A protein surface crowded with charges and amides poses a chemical problem: water already satisfies those groups, so a binder must repay the cost of displacing it. The site considered here, on the divalent-cation tolerance protein CutA from Planctomycetota, was such a surface, mostly helical, with a few hydrophobic and aromatic side chains among the polar ones.

Target sequence: MGCHQESLKMTQKSTSKDPSQVPNPGSLAIVWTTTADAEQAQSIAGELVQRRLAACVQTDGPIRSTYVWKEEMQVENEYRLAIKTTSEKVADVIDWLAQNHPYEEPEILVTPVTETSPGYLSWAAAQTS

Starting antibody Fv: VH: QVQLQESGAEVMKPGASVKISCKATGYTSNVRIIEWMKQRPGGGLEYIGEIRLRSGRTYYNEKFKGKATFTADTSSNTAYMQLSSLTSEDSAVYYCARKQNNPMYWGQGTTLTVSS VL: DIELTQSPATLSVTPGDSVSLSCRASQSVYTNVHWYQQKSHEPPRLLIKYANQLESGIPSRFSGSGSGTDFTLSINSVETEDFGMYFCGQSQYYPYTFGGGTKLEIK

Predicted starting complex, target first:
């Protein structure tokens, strides 16, 4: 496979005529976190979508997490959430997870999305408005 | 280590407005969303809504849209709830709360009495 | 809105009795139900989080169970300090809602 990640064009760009008069459309981001079990993942997914903090939350698992804790190797099963949201909502998602995630110190990572199909972008923006 | 301190009791006349404060003290780096509740005499609890302190974004329970307005001052870690056009139905204890790992931890409450 | 129905409305008991309080949700809230105790002129105090997890500093005579729509708070051997109001609350879905409460009182 010659493509490791597609090189994505931004789905937003300034127009050449008067960029200050044409605001950039929203862009998407994916916020990543994990939970101990599938029920917690489903609960968090439902909370985020109902609160319009995410357009879609995809749950993946079980996954194997390997890390060192207190000088010992840990191997745990977890469930991974891919939280699809807009760039402007990322801070609200992070804040919500910080207060509502069942872990004391949850993994919270953000991946910016450099290009999105126009239909999906429009739908996702509507779901998070 | 976080404490929520609400403003003191208020006695108001019908038609007035009141602004109740909720100040977070202690280890406040984890205080990001403030919840507001109403408890009338008789004990029932109602959720009014919440404010996200960094963005200022709010959610209001439909029953309180037009009655309650939330603001925040992040420099002082203080959230505010304004109640407008007061009636005797607004007489209640008003609580702020913060969530930690989801459940709520409540302030001491502000008693509001609306009387003519 | 998710309705939480608590029963009974009042429990009259003698210290030393064991009791169970019910909270039923109108639709699944997973385990996102928390139990609070409220004594006269005090704010609610968290007892049980996520249906069955005892909060730090709460006596072990309190316990919780359930998931989905049916939740129970149990108090083994009620003590005089336990009299007061008990509320369940869900925070799965906006608007957050609370049960009507159960008053635990001395017989």
């Amino acid at each position: 496979m010659g493509c490791h990640q597609e090189s994505l064009k931004m789905t937003q760009k300034s127009t050449s005529k008067d960029p200050s008069q044409v605001p950039n459309p929203g862009s998407l981001a994916i916020v990543w976190t994990t939970t101990a079990d599938a029920e917690q993942a489903q609960s968090i997914a439902g909370e985020l979508v109902q609160r319009r903090l995410a357009a879609c939350v995809q749950t993946d698992g079980p996954i194997r997490s390997t890390y060192v804790w207190k000088e010992e190797m840990q191997v745990e099963n977890e469930y991974r959430l891919a939280i699809k949201t807009t760039s402007e909502k990322v801070a609200d998602v992070i804040d919500w997870l910080a207060q509502n995630h069942p872990y004391e110190e949850p993994e919270i990572l953000v991946t910016p999305v450099t290009e999105t199909s126009p239909g999906y972008l429009s739908w996702a923006a509507a779901q998070t408005s | 280590q976080v404490q929520l301190q609400e403003s003191g009791a208020e006695v108001m006349k019908p038609g007035a407005s009141v602004k109740i404060s909720c100040k977070a003290t202690g280890y406040t780096s984890n205080v990001r969303i403030i919840e507001w509740m109403k408890q009338r005499p008789g004990g029932g609890l109602e959720y009014i809504g919440e404010i996200r302190l960094r963005s200022g974004r709010t959610y209001y329970n439909e029953k309180f849209k037009g009655k309650a307005t939330f603001t925040a001052d992040t420099s002082s870690n203080t959230a505010y709830m304004q109640l407008s056009s007061l009636t005797s139905e607004d007489s209640a204890v008003y609580y702020c709360a913060r969530k930690q790992n989801n459940p709520m931890y409540w302030g001491q409450g502000t008693t509001l009495t609306v009387s003519s | 809105d998710i309705e939480l129905t608590q029963s009974p409305a009042t429990l009259s008991v003698t210290p030393g009795d064991s009791v169970s309080l019910s909270c039923r949700a109108s639709q699944s809230v997973y385990t996102n139900v928390h139990w609070y105790q409220q004594k006269s002129h005090e704010p609610p105090r968290l007892l049980i989080k996520y249906a069955n997890q005892l909060e730090s500093g709460i006596p072990s005579r309190f316990s919780g169970s359930g998931s989905g729509t049916d939740f129970t708070l149990s108090i083994n051997s009620v003590e005089t300090e336990d009299f007061g109001m008990y509320f369940c609350g869900q925070s799965q879905y906006y608007p957050y809602t609370f049960g009507g409460g159960t008053k635990l009182e001395i017989k």

All structures and outcomes were computed, not measured, and the predicted effects on binding could be mistaken. HC and LC mark the binder's heavy and light chains, each numbered sequentially. Every candidate was built on the incumbent, the best design up to that point, and its replacements were kept only if it took over that role.

Under HC R57K/HC N101A/LC Y30T, predicted affinity fell steeply. HC R57 had formed salt bridges with target E88 and D92, HC N101 had hydrogen-bonded to the backbone of target Q99, H101 and Y103, and LC Y30 had rested on target E39, Q42 and S43. The candidate could not be placed reliably, and no single replacement could be blamed.

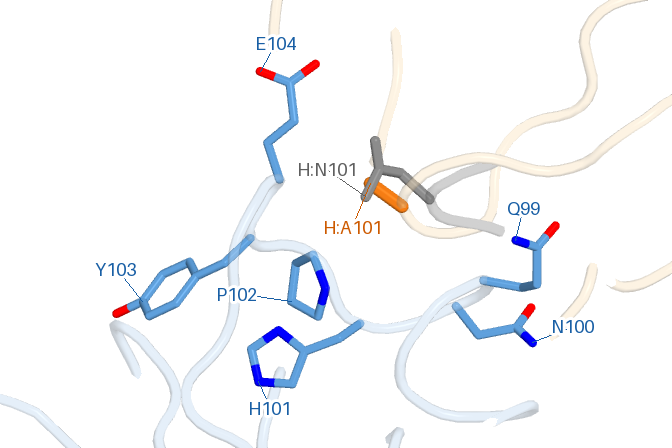
HC N101A beside target Q99 through E104, with the old side chain gray, the new one orange and target residues blue. Throughout, dashed lines are the polar contacts of just the one model drawn; the discussion ignores those that don't recur across predictions.

With LC Y30W alone, engagement with the target was expected to be severely impaired. Again no trustworthy binding geometry emerged. Tryptophan is aromatic like tyrosine, but its larger ring system may not have fitted against the helix carrying target E39, Q42 and S43.

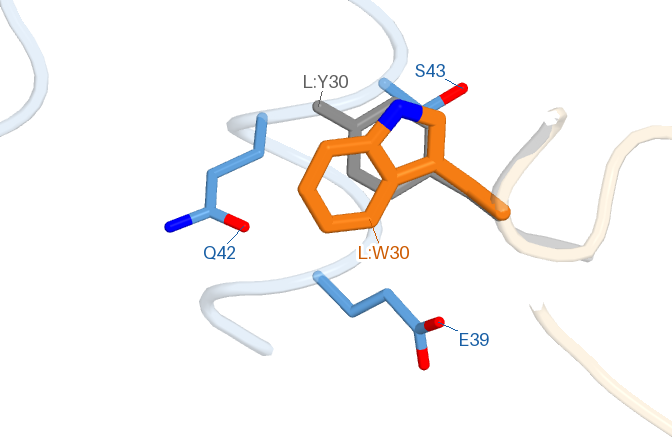
LC Y30W, laid onto the earlier design's pose, near target E39, Q42 and S43.

Benchmarked against the incumbent, HC Q100K/LC Y50F/LC Y94M ranked higher for predicted binding and succeeded it. LC F50 exchanged the tyrosine's hydrogen bond to the target N100 backbone for packing on target P102. LC M94 kept a backbone hydrogen bond to target Q50 and packing on target R51, while HC K100 only grazed target Q99 and E104. Elsewhere some packing was lost, but HC E50 gained a salt bridge to target R51. The credit belonged to the set as a whole.

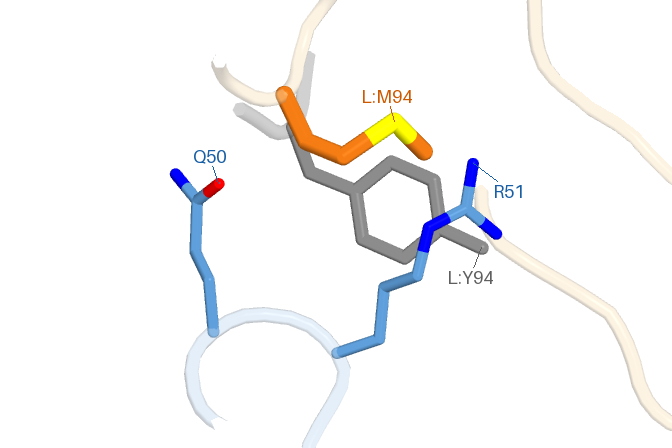
LC Y94M beside target Q50 and R51.

Modelled affinity moved downward under HC I33L/HC R54Y/LC S91N. HC L33 still lay against target W96 but lost its backbone hydrogen bond to target Q99, as did HC K99. Tyrosine at HC 54 gave up the arginine's salt bridge to target D95 and found no lasting partner, while LC 91 stayed marginal. The lost polar bonds plausibly mattered, though their shares could not be separated.

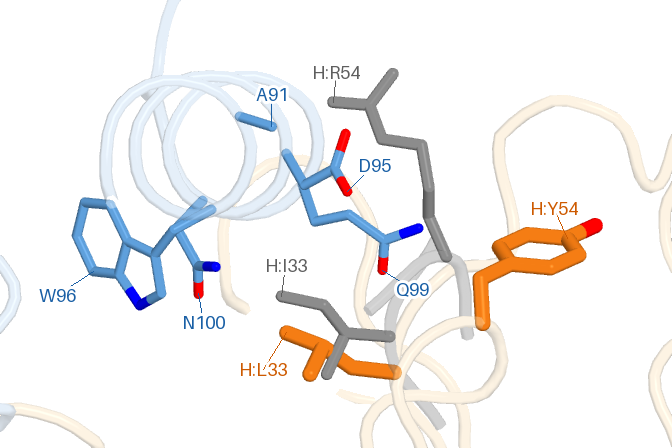
HC I33L and HC R54Y among target A91, D95, W96, Q99 and N100.

When the binder took on LC F50M, its predicted engagement was greatly weakened. The phenylalanine had packed on target P102, whereas the methionine candidate had no dependable pose. Aromatic faces pair well with proline rings, and a flexible chain was probably a poor substitute.

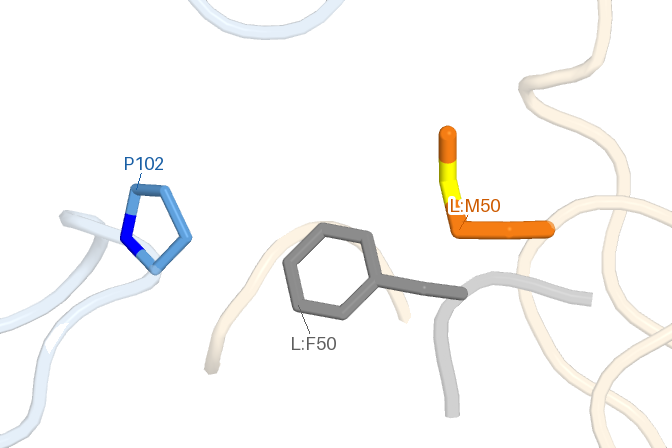
LC F50M next to target P102.

Compared with the incumbent, HC I33V ranked lower for computed binding. Valine, one carbon shorter, kept the backbone hydrogen bond to target Q99 and packed there, but no longer reached target W96. HC R32 and HC K99 also lost backbone bonds to target Q99, among other shifts. Isoleucine's reach to the tryptophan seemed to help seat this region.

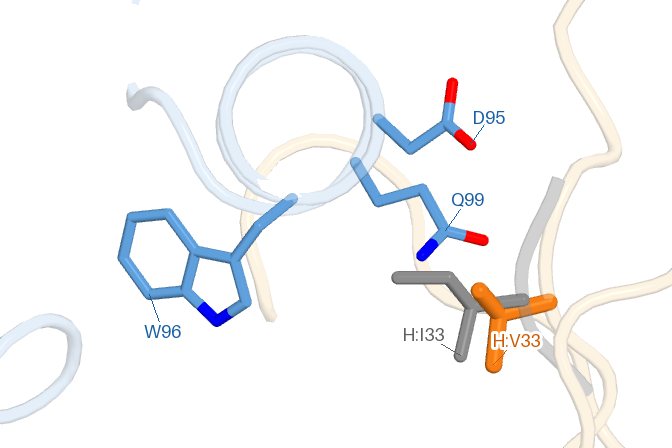
HC I33V with target D95, W96 and Q99.

Under LC S91E, predicted affinity declined. Serine and glutamate alike only brushed target E47, so the contacts offered little explanation. An added negative charge in the vicinity of that acid may have been unfavorable.

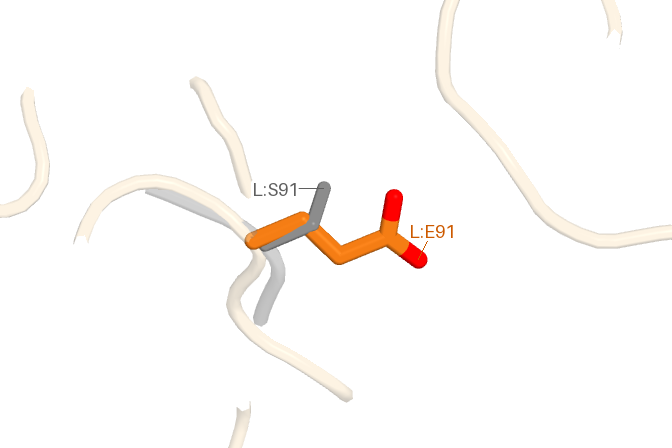
LC S91E, with no target residue close enough to be drawn.

With HC E50Q, engagement was predicted to be badly impaired. The glutamate had formed a salt bridge with target R51, and the glutamine candidate could not be docked convincingly. Because these side chains are nearly the same size, the comparison pointed to the charge itself as the important property.

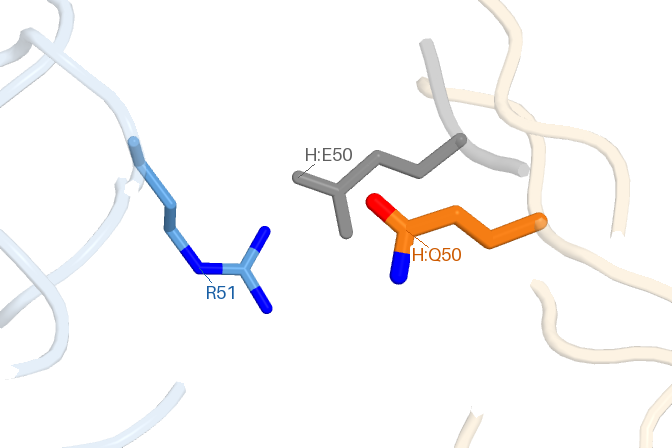
HC E50Q beside target R51.

Set against the incumbent, LC M94F ranked higher for modelled binding and was carried forward. Phenylalanine retained the backbone hydrogen bond to target Q50 but gave up packing on target R51. HC Y59 now packed on that arginine and hydrogen-bonded to its backbone, and HC K99 packed on target Q99, although LC N32 lost its bond to target E47. The benefit therefore appeared indirect, arising through neighboring residues.

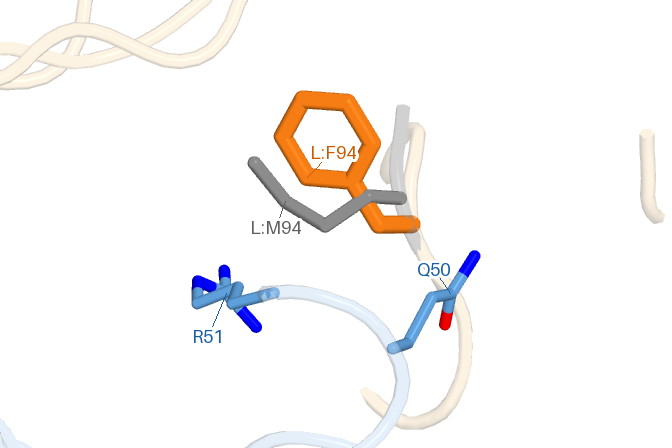
LC M94F beside target Q50 and R51.

Computed affinity dropped under LC Y96L. The tyrosine had hydrogen-bonded to target E47 and R51, while leucine made no persistent contact. A tyrosine hydroxyl can both donate and accept hydrogen bonds, which suits an acid and a base lying together; a hydrocarbon side chain can do neither.

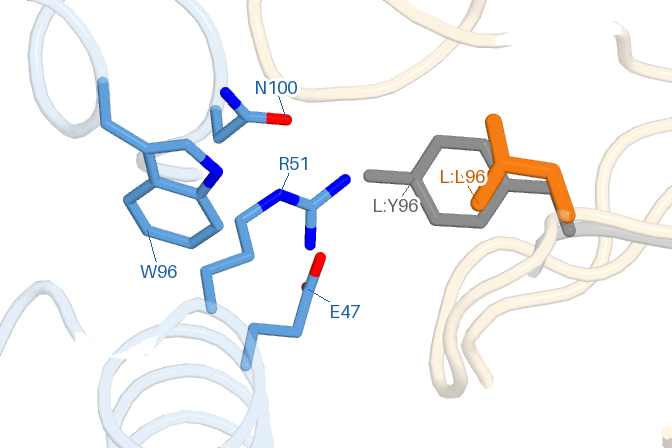
LC Y96L among target E47, R51, W96 and N100.

When the binder took on LC S91N alone, its predicted engagement was essentially preserved, and the incumbent stayed. Asparagine merely skirted target S43 and E47. Its tolerance fitted the idea that glutamate's charge or length had been the trouble here, and suggested that the HC replacements accounted for the earlier decline of the candidate containing LC S91N.

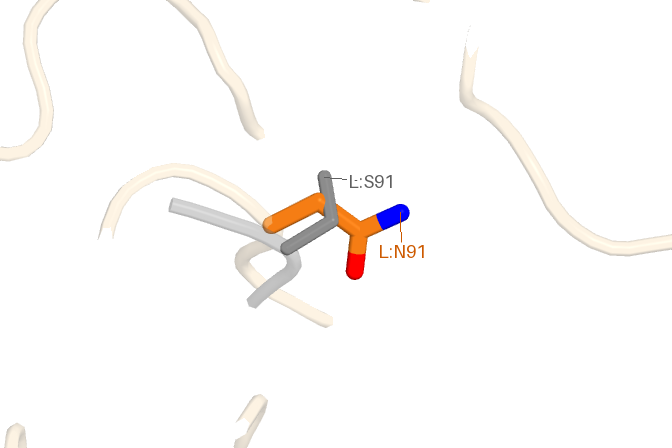
LC S91N, with no target residue near enough to appear.

Benchmarked against the incumbent, LC Q92N ranked higher for predicted binding and took its place. The shorter amide kept the hydrogen bond to target S43 but no longer packed against it. The contacts did not explain the gain, though a less flexible side chain may pay less entropy to make the same bond.

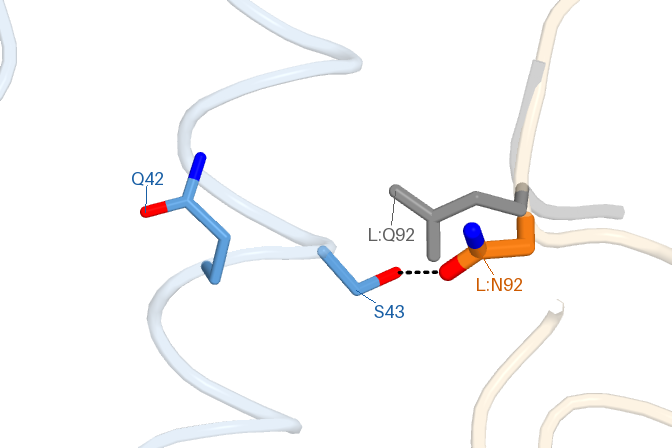
LC Q92N near target Q42 and S43.

Under HC S55E, modelled affinity moved sharply downward. Serine had hydrogen-bonded to target D92, and glutamate instead brought a negative charge up against that aspartate. LC Y96 also lost packing on target E47. Trading a hydrogen bond for repulsion was the likely cause.

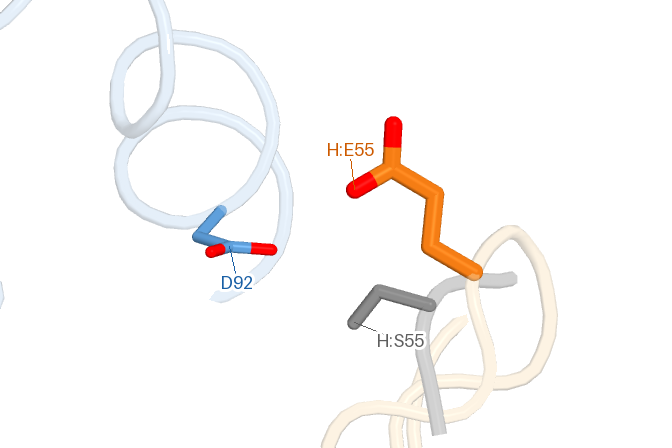
HC S55E beside target D92.

With LC Y93H, engagement was expected to remain about the same, so the tyrosine was retained. It had touched target E47 and Q50 only lightly, whereas histidine packed on and hydrogen-bonded to target Q50. New backbone bonds also appeared elsewhere. Such polar gains may only have repaid the cost of removing water.

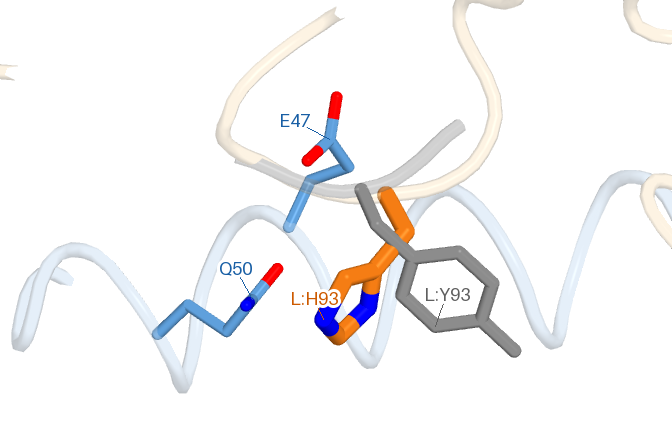
LC Y93H near target E47 and Q50.

Compared with the incumbent, HC R52F ranked higher for computed binding and was adopted. Arginine had packed on target A91, D92 and D95 and formed salt bridges with both aspartates. Phenylalanine surrendered those bridges and packed on target L53, D92 and W96. Covering this hydrophobic patch probably outweighed the loss, especially as HC R32 and HC R57 still paired with the acids.

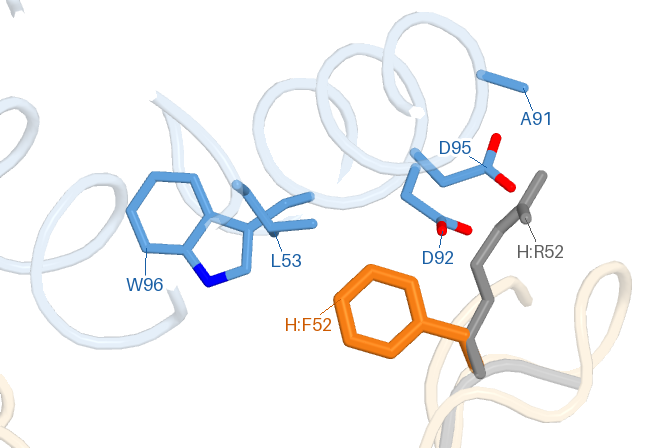
HC R52F among target L53, A91, D92, D95 and W96.

That candidate was the best overall. It carried HC R52F/HC Q100K/LC Y50F/LC Q92N/LC Y94F, had a confidently modelled interface, and ranked far above the starting design for predicted binding.

Final design: VH: QVQLQESGAEVMKPGASVKISCKATGYTSNVRIIEWMKQRPGGGLEYIGEIFLRSGRTYYNEKFKGKATFTADTSSNTAYMQLSSLTSEDSAVYYCARKKNNPMYWGQGTTLTVSS VL: DIELTQSPATLSVTPGDSVSLSCRASQSVYTNVHWYQQKSHEPPRLLIKFANQLESGIPSRFSGSGSGTDFTLSINSVETEDFGMYFCGQSNYFPYTFGGGTKLEIK

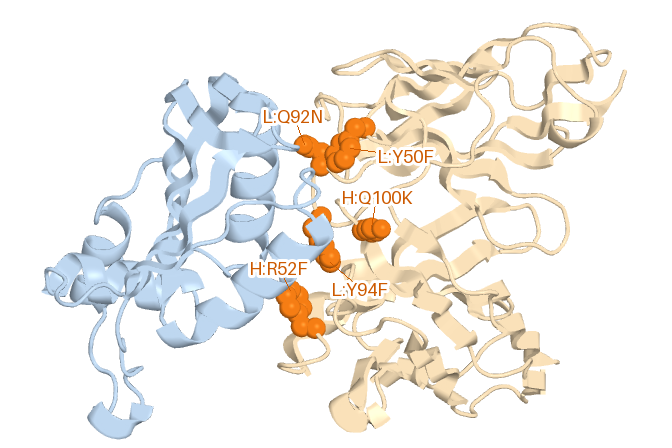
The final complex, with the target pale blue, the binder pale orange and side chains that differ from the start as orange spheres.

For this target, the predictions favored an acid at HC 50 facing target R51, and a tyrosine at LC 96 linking target R51 and E47. They favored phenylalanine at HC 52 over target L53 and W96, isoleucine at HC 33 reaching the same tryptophan, and an aromatic ring at LC 50 against target P102. Tyrosine suited LC 30, phenylalanine suited LC 94, and small neutral hydrogen-bonding side chains suited HC 55 beside target D92 and LC 92 beside target S43. The favored designs also kept the backbone bonds from HC R32, I33, K99, N101 and N102 to target Q99.

The predictions disfavored acids at HC 55 or LC 91, neutralizing HC E50, enlarging LC Y30 to tryptophan, shortening HC I33, and exchanging the rings at LC 50 or LC 96 for nonaromatic chains.